# Substitutions in a minibinder against an archaeal THUMP domain protein

The target was a THUMP domain-containing protein from a Candidatus Bathyarchaeota archaeon.

Target sequence: MDYNILATTEKITMSAASSQLWMNLRAIGDPEPKVSRSRIKGIVMAETTLNPIEAIIKLREHMESDVDRYERLFRIFPIVARVPTEVEDIVEEVKRQAGVIEEGQKFRITLEKRETEFRSLEIIDPVAAIVDREVDLNNPDWVILIEVMGKMTGISVMPPEGMLNVQKERYALSTKAK

Starting binder: MTPEEKEILEKLFKKVEENPGKLTREQVKAIKKFAEETFSDDNDEIYILLLQLLVAEYRKKKK

A model of the two together, with the target as the first chain:
Amino acid sequence: MDYNILATTEKITMSAASSQLWMNLRAIGDPEPKVSRSRIKGIVMAETTLNPIEAIIKLREHMESDVDRYERLFRIFPIVARVPTEVEDIVEEVKRQAGVIEEGQKFRITLEKRETEFRSLEIIDPVAAIVDREVDLNNPDWVILIEVMGKMTGISVMPPEGMLNVQKERYALSTKAK
Amino acid sequence: MTPEEKEILEKLFKKVEENPGKLTREQVKAIKKFAEETFSDDNDEIYILLLQLLVAEYRKKKK
Repeated sequence: MDYNILATTEKITMSAASSQLWMNLRAIGDPEPKVSRSRIKGIVMAETTLNPIEAIIKLREHMESDVDRYERLFRIFPIVARVPTEVEDIVEEVKRQAGVIEEGQKFRITLEKRETEFRSLEIIDPVAAIVDREVDLNNPDWVILIEVMGKMTGISVMPPEGMLNVQKERYALSTKAK
Repeated sequence: MTPEEKEILEKLFKKVEENPGKLTREQVKAIKKFAEETFSDDNDEIYILLLQLLVAEYRKKKK
């Protein structure tokens, strides 16, 4: 599948999570989303015709009006491009996308690895080298998301709002943060 | 943590200790001790946050 959305769930609820993601993508305006369980337990894949970052923003708005439809979904995030899981390919794609990071802006890397022998430092070091911007873990302008999925790695340089953290954001809604 | 990764991390800590940037001397010592004693999981979210802070400090050059 040529996915551009990933979602996390509990390993035993992947079918229910897939159904929820499919229905939610339809609810925000994708008439024919493709959704399937990945080979990696706890990961659901989707292909949407919407811009994937814009889709996350719309999913957030939809969740705020109907939180129960997201019960099985933990994190939902965009995959702008996929490359072979090789340091050189990851670095080249990050460099291509990092053009959106203006001088004076700050970034943070999120990295998750599944089914690979690469160590986190082997990826983080060269990625940080080519971005050449200031790191800010608490208040970045951009997140560089790197999702290693065995032989293929998903990469998204996105605003922090590109990560929909369902449980954290549901909790914030329920407390009616002042 | 592999011997290669540990060696690289030790170089990063040494560079940060010599030129701490935005970190205090005590913060550097605490981060080093925490990393050496705590992380066995290369995928740990906090470890990954630590690694990128250390890489950023290592790449700064002393003026």

The structures and binding effects described here may be plausible, but all were computed rather than measured.

## Helices 2 and 3 against the target

The first variant changed E to N at position 36 and I to V at position 48, and computed binding went up sharply. In the binder's helix 2, E36 had made no lasting contact, whereas N36 formed a backbone hydrogen bond with target R119 and rested against L121. In helix 3, I48 had leaned on target L111 and I124, which the smaller valine only grazed. Elsewhere, binder K32 gained a salt bridge to target D125 as R59 lost its own. Shorter side chains may have let the helices settle differently, but neither substitution was tested alone. This variant became the baseline, the design on which further substitutions were made.

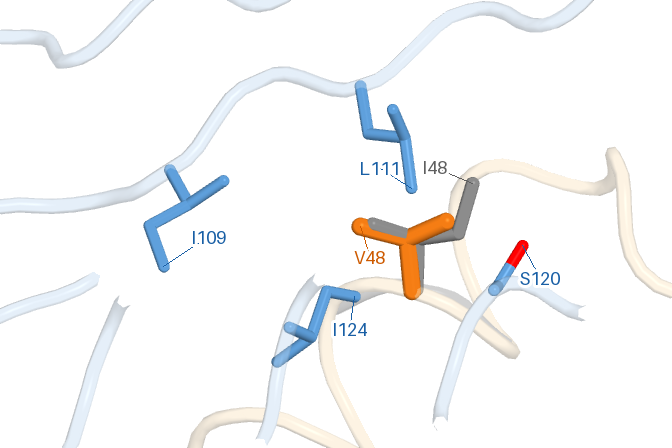
I to V at position 48 beside target I109, L111, S120 and I124, with the old side chain gray, the new one orange and target residues blue. In every panel, a dashed line is a polar contact in that particular model; some don't hold up in repeat predictions, and the text doesn't count them.

Next came K to Q at position 6 with L to D at position 49, which made the modelled interaction much weaker. Position 6, in helix 1, did not engage the target with either residue. D49 kept the leucine's contact with target L137 and added a salt bridge to R108. Meanwhile, binder F13 came away from target L137, and binder K32 from target L121 and D125. Those losses may have outweighed the new charge pair, and the baseline stayed as it was.

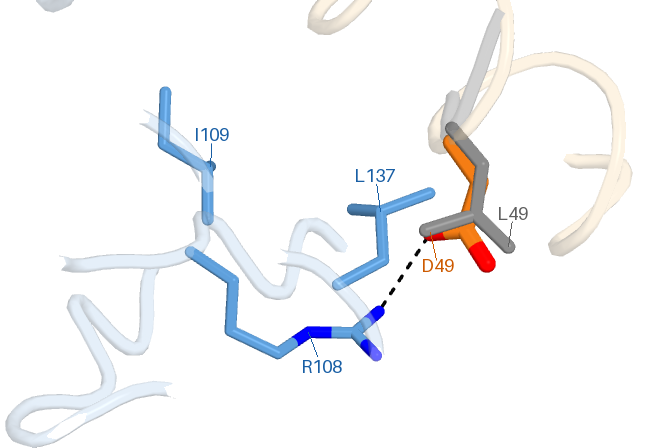
L to D at position 49, with target R108, I109 and L137.

L to D at position 49 then appeared alongside Y to L at position 47 and K to A at position 61. This combination outperformed the baseline in silico. D49 again paired with target R108, this time without the losses at binder F13 and K32. L47 gave up the tyrosine's contact with target S120, and position 61 was off the interface before and after. The same aspartate had now featured in both a gain and a large loss, so its companions apparently mattered. All three substitutions were carried forward.

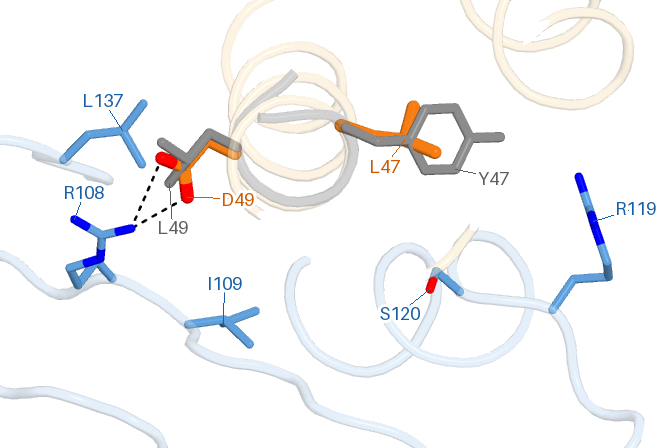
L to D at position 49 and Y to L at position 47, with target R108, I109, R119, S120 and L137.

Changing D to E at position 49 and Q to P at position 52 was predicted to diminish binding greatly. In the baseline, Q52 hydrogen bonded to the backbone of target I109 and lay against I109 and L137. The variant could not be placed reliably on the target, so its contacts were unknown. Proline lacks glutamine's side-chain amide and tends to disrupt helices, making it the likelier culprit. Neither substitution was kept.

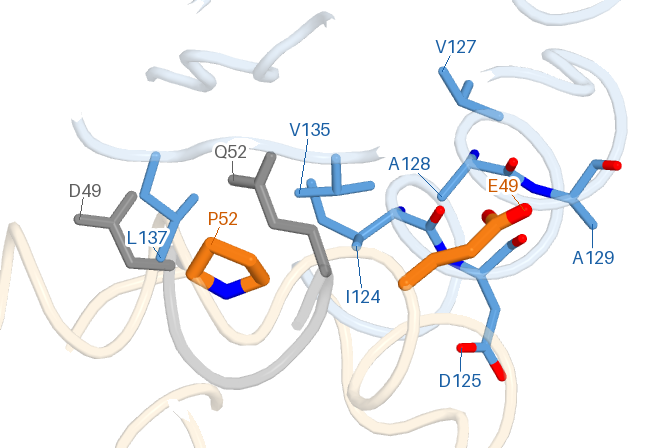
Q to P at position 52 and D to E at position 49, overlaid on the earlier design's pose near target I124, D125, A128, V135 and L137.

With E to S at position 17, K to S at position 32 and N to E at position 36, computed binding was about unchanged. S32 lost the lysine's contacts with target L121 and D125, while E36 still touched L121 but no longer hydrogen bonded to R119. Position 17 lost only a faint contact with target N138. Neither the K32 salt bridge nor the N36 hydrogen bonds therefore seemed essential. The baseline was retained.

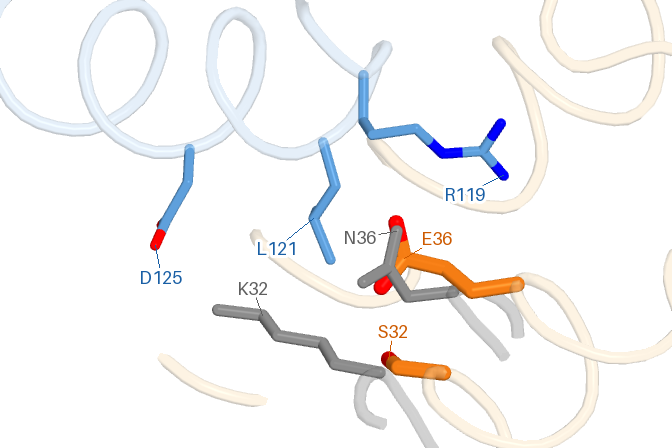
N to E at position 36 and K to S at position 32, with target R119, L121 and D125.

## The loop at 42–43 and the middle of helix 3

A variant carrying D to P at position 42 and N to E at position 43 underperformed in silico and was dropped. Binder D42 had formed salt bridges with target K113 and R119 and hydrogen bonds with S120, while binder N43 had hydrogen bonded to both the backbone and side chain of K113. Their replacements merely brushed K113. A short acidic side chain seems well suited to this basic, polar patch, and proline offers neither a charge nor a backbone NH.

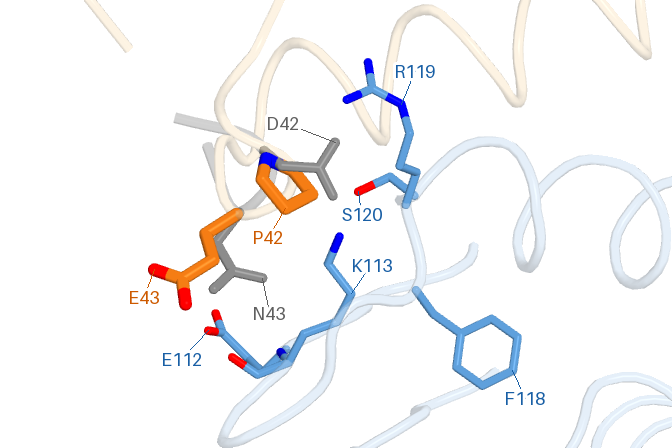
D to P at position 42 and N to E at position 43, with target E112, K113, F118, R119 and S120.

After V to S at position 48 and Q to W at position 52, computed binding fell steeply. The tryptophan spread across target F107, R108, I109, I124, A128, V135 and L137, but the hydrogen bond to the I109 backbone was gone. Serine also gave up the valine's nonpolar contacts with target L111 and I124. Broader coverage apparently could not make up for these losses, and the pair was discarded.

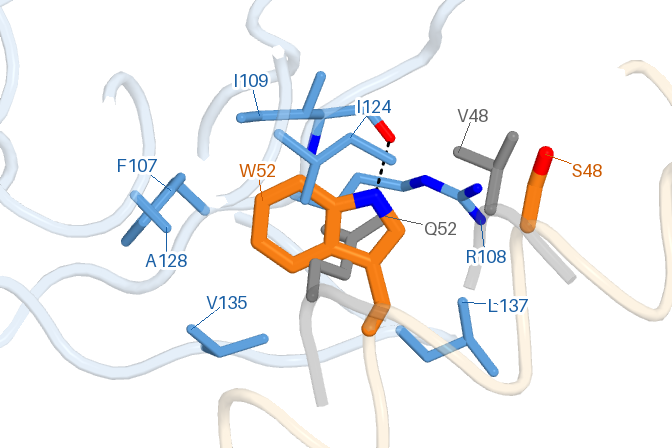
Q to W at position 52 and V to S at position 48, with target F107, R108, I109, I124, A128, V135 and L137.

Three helix 3 substitutions followed: D to R at position 49, L to N at position 51 and Q to I at position 52. The modelled interaction got far weaker. R49 lost the salt bridge and placed a positive charge near target R108. N51 set a polar amide against hydrophobic target L121 and I124. I52 made nonpolar contacts but lacked the hydrogen bond to target I109. Any of these could have hurt, and none was kept.

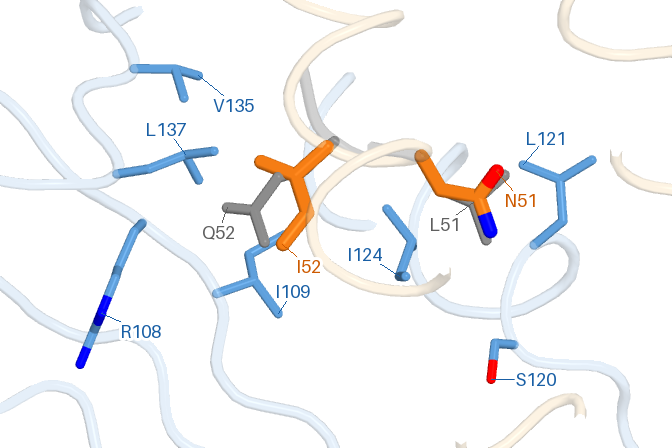
Q to I at position 52 and L to N at position 51, with target R108, I109, S120, L121, I124, V135 and L137.

## Around target L121, D125 and E134

Together, P to R at position 20 and K to L at position 32 were predicted to boost binding. The loop proline had not engaged the target, whereas R20 formed a salt bridge with target E134. L32 kept the contact with target L121, a natural partner for leucine, but gave up the salt bridge to D125. Binder R59 took up that bridge again, and binder E17 gained a hydrogen bond to target N138. The benefit could have come from either site, and both substitutions entered the baseline.

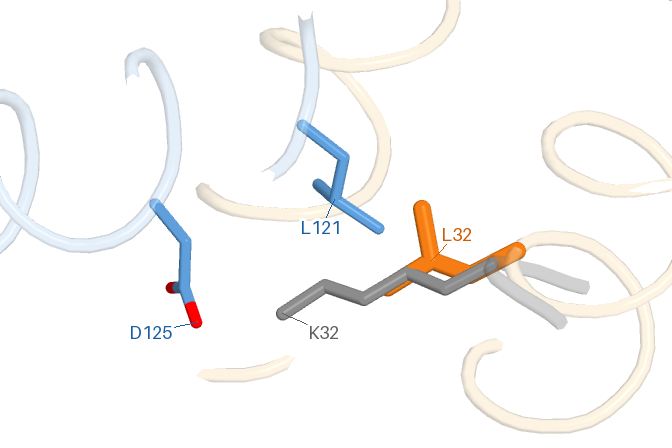
K to L at position 32, with target L121 and D125.

The next variant combined L to M at position 32, D to Q at position 42 and L to Q at position 51, and computed binding went down. Neutral Q42 retained none of the aspartate's interactions with target K113, R119 and S120, although neighbouring binder D41 picked up a salt bridge to K113. M32 lost touch with target L121, and Q51 brought a polar group against L121 and I124. The result was consistent with a need for D42 without isolating it. The baseline stood.

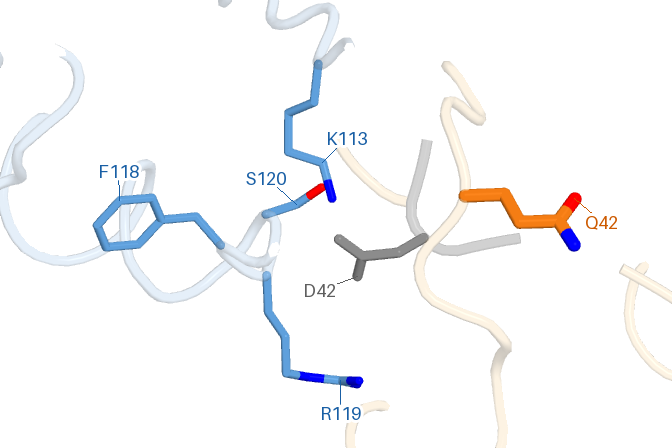
D to Q at position 42, with target K113, F118, R119 and S120.

Substituting E to Q at position 17 and N to Q at position 36 left the modelled interaction much the same. Q17 only skimmed target N138 instead of hydrogen bonding to it, and Q36 stayed against target L121 without the backbone hydrogen bond to R119. Both positions again looked tolerant, and the baseline did not change.

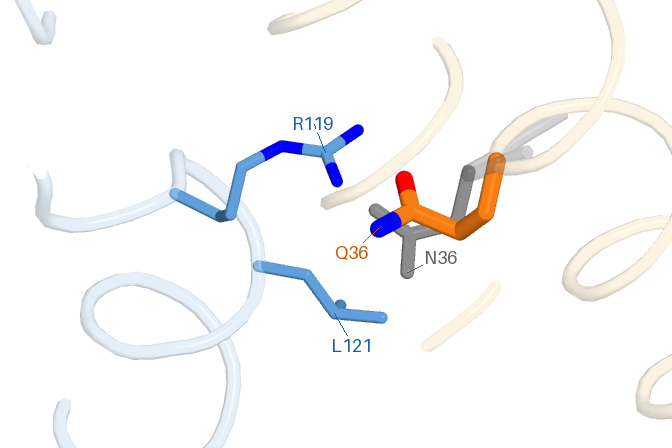
N to Q at position 36, with target R119 and L121.

Pairing L to R at position 32 with R to M at position 59 weakened the modelled interaction. Near the end of helix 3, R59 had formed a salt bridge with target D125, hydrogen bonded to its backbone and touched A129. Methionine made only glancing contact with A128 and A129. Binder R32 took over the D125 salt bridge but lacked the leucine's contact with target L121, so a charge partner for D125 was apparently not enough. The variant was set aside.

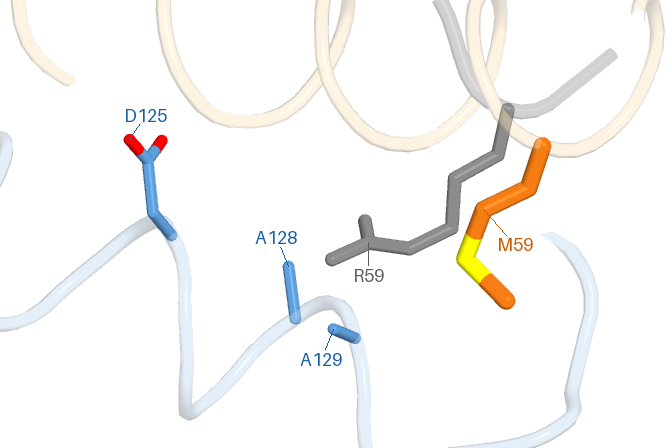
R to M at position 59, with target D125, A128 and A129.

## Along helix 3 toward target V135 and L137

A variant with L to V at position 51, A to V at position 56 and R to E at position 59 underperformed by a wide margin in silico and was not kept. V51 lay against target L121 and I124, and V56 still met V135. E59 lost the arginine's contacts and might have been repelled by target D125. Valine's branched side chain also suits a helix less well than leucine or alanine, and it may have crowded position 56. The contacts did not distinguish among these explanations.

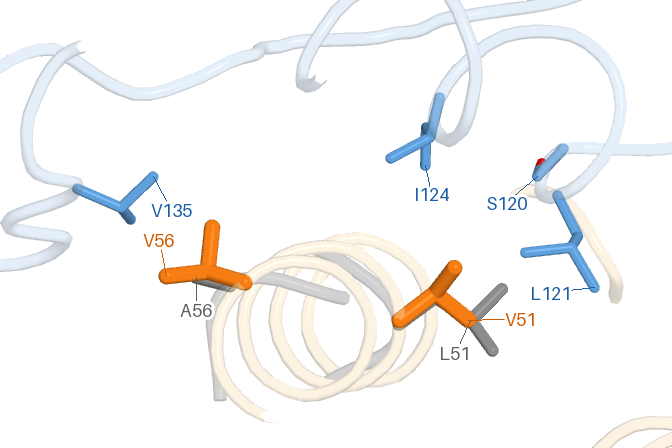
L to V at position 51 and A to V at position 56, with target S120, L121, I124 and V135.

Combining V to A at position 28, D to P at position 42 and R to K at position 59 was predicted to diminish binding. Position 28 stayed clear of the target. K59 traded the arginine's contacts for hydrogen bonds to the backbone of target A128 and V131. P42 once more lost the polar network with target K113, R119 and S120, a plausible cause given the other replacements of D42. The baseline remained in place.

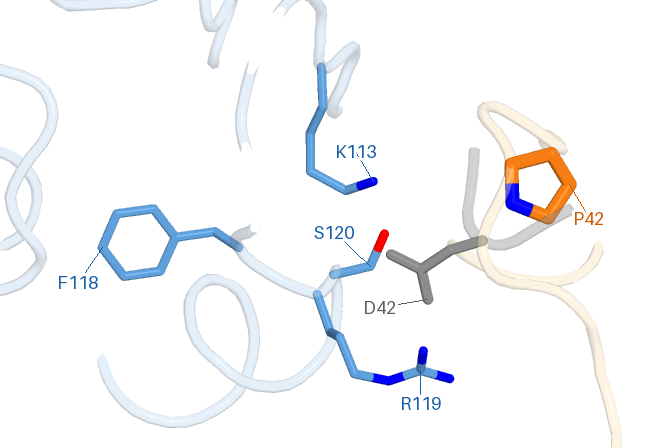
D to P at position 42, with target K113, F118, R119 and S120.

Then came Q to W at position 52, L to Y at position 53 and K to L at position 60. Computed binding dropped a long way, and none was adopted. Y53 kept the contact with target L137, while L60 lost the lysine's salt bridge to target E134. Tryptophan again covered a broad patch without hydrogen bonding to target I109. Covering a backbone polar group while removing its partner is generally costly, which could explain both W52 variants.

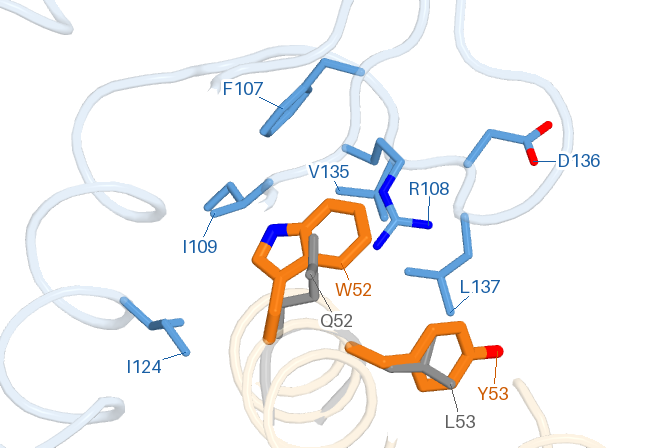
Q to W at position 52 and L to Y at position 53, with target F107, R108, I109, I124, V135, D136 and L137.

The variant with F to M at position 13 and R to D at position 59 roughly matched the baseline in silico and did not replace it. M13 scarcely reached target L137, where the phenylalanine had rested, and D59 kept none of the arginine's contacts with target D125 and A129. R59 thus looked dispensable despite its tidy interactions. In hindsight, the losses seen with M59 and E59 may have owed more to the accompanying substitutions.

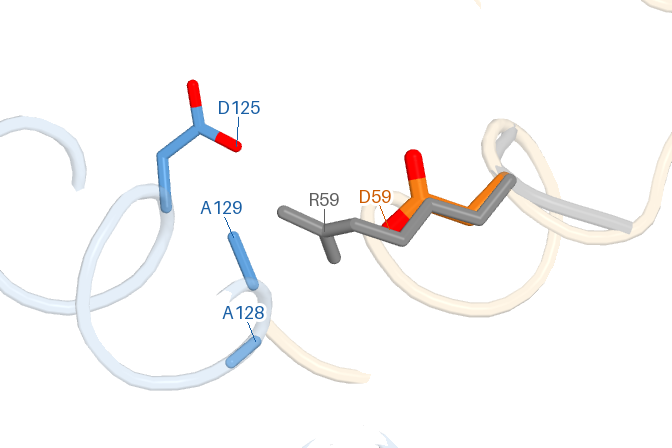
R to D at position 59, with target D125, A128 and A129.

With E to H at position 17 and L to P at position 53, the modelled interaction became far weaker. H17 lost the hydrogen bond to target N138, but other variants had shed that without apparent cost. P53 hardly touched target L137, which the leucine had lain against, and binder A56 came off target V135. Distortion of helix 3 by proline seemed the more likely cause. The pair was rejected.

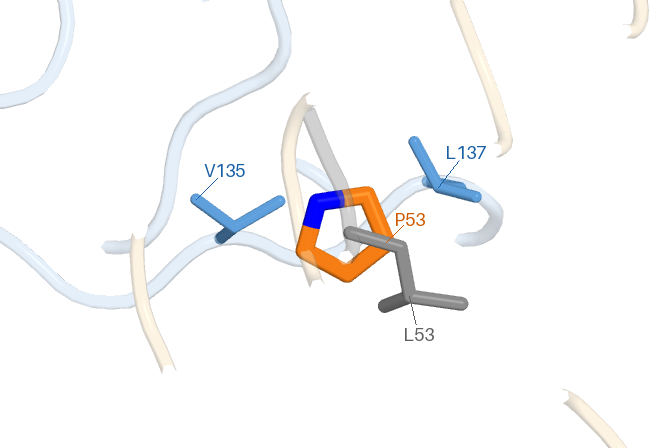
L to P at position 53, with target V135 and L137.

Changing L to N at position 32, E to M at position 45 and Q to E at position 52 was predicted to diminish binding severely. In the baseline, L32 had met target L121, E45 had only grazed target R75, and Q52 had hydrogen bonded to the target's I109 backbone. No dependable bound arrangement emerged, so new contacts could not explain the result. One possibility is that glutamate, although shaped like glutamine, brought a charge into nonpolar surroundings and could not donate a hydrogen bond. These substitutions were not kept.

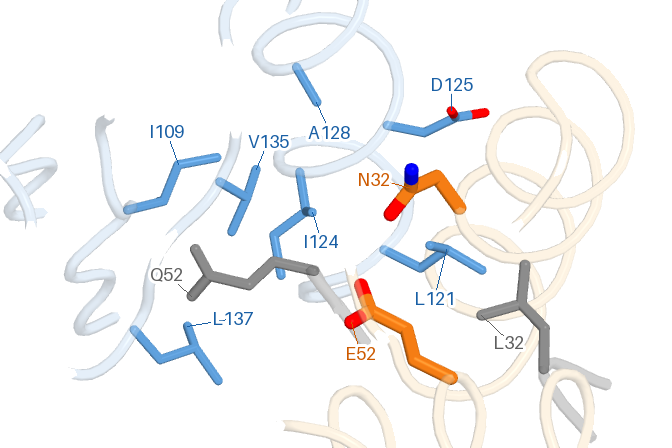
Q to E at position 52 and L to N at position 32, overlaid on the earlier design's pose near target I109, L121, I124, D125, V135 and L137.

## The interface as a whole

The best design carried R20, L32, N36, L47, V48, D49 and A61 in place of the starting residues. It far outperformed the starting binder in silico, and its interface was predicted with confidence.

Final binder: MTPEEKEILEKLFKKVEENRGKLTREQVKAILKFANETFSDDNDEILVDLLQLLVAEYRKAKK

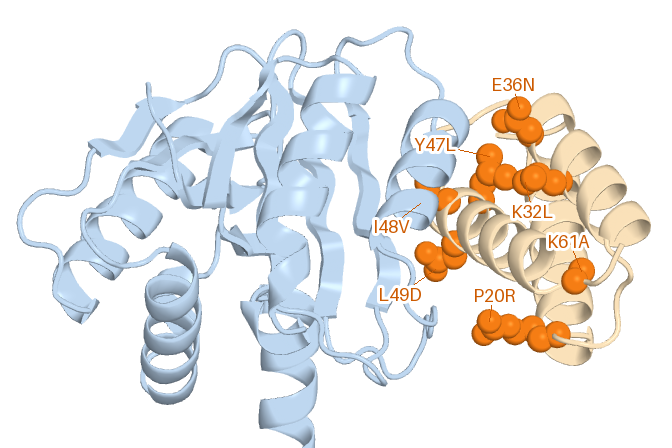
The whole final complex, with the target pale blue, the binder pale orange and side chains that differ from the start as orange spheres.

Every variant combined substitutions, so preferences at single positions remain inferences. The predictions most consistently favored keeping two polar anchors on the binder: glutamine at 52, hydrogen bonded to the backbone of target I109, and aspartate at 42, facing target K113, R119 and S120 with support from binder N43. Computed binding went down in every variant that replaced either anchor, and always steeply for Q52.

Around these anchors, the predictions favored nonpolar binder residues of modest size: valine at 48, leucines at 32, 51 and 53 against target L121, I124 and L137 respectively, and alanine at 56 against target V135. Complementary charges, with binder R20 facing target E134 and binder D49 facing target R108, accompanied predicted gains, although D49 did so in only one of the two variants that introduced it. Binder positions 13, 17, 36 and 59 appeared more forgiving. The predictions argued against proline in helix 3 or at 42, polar side chains at 48 and 51, and giving up the hydrogen bond at 52 for a larger hydrophobic footprint.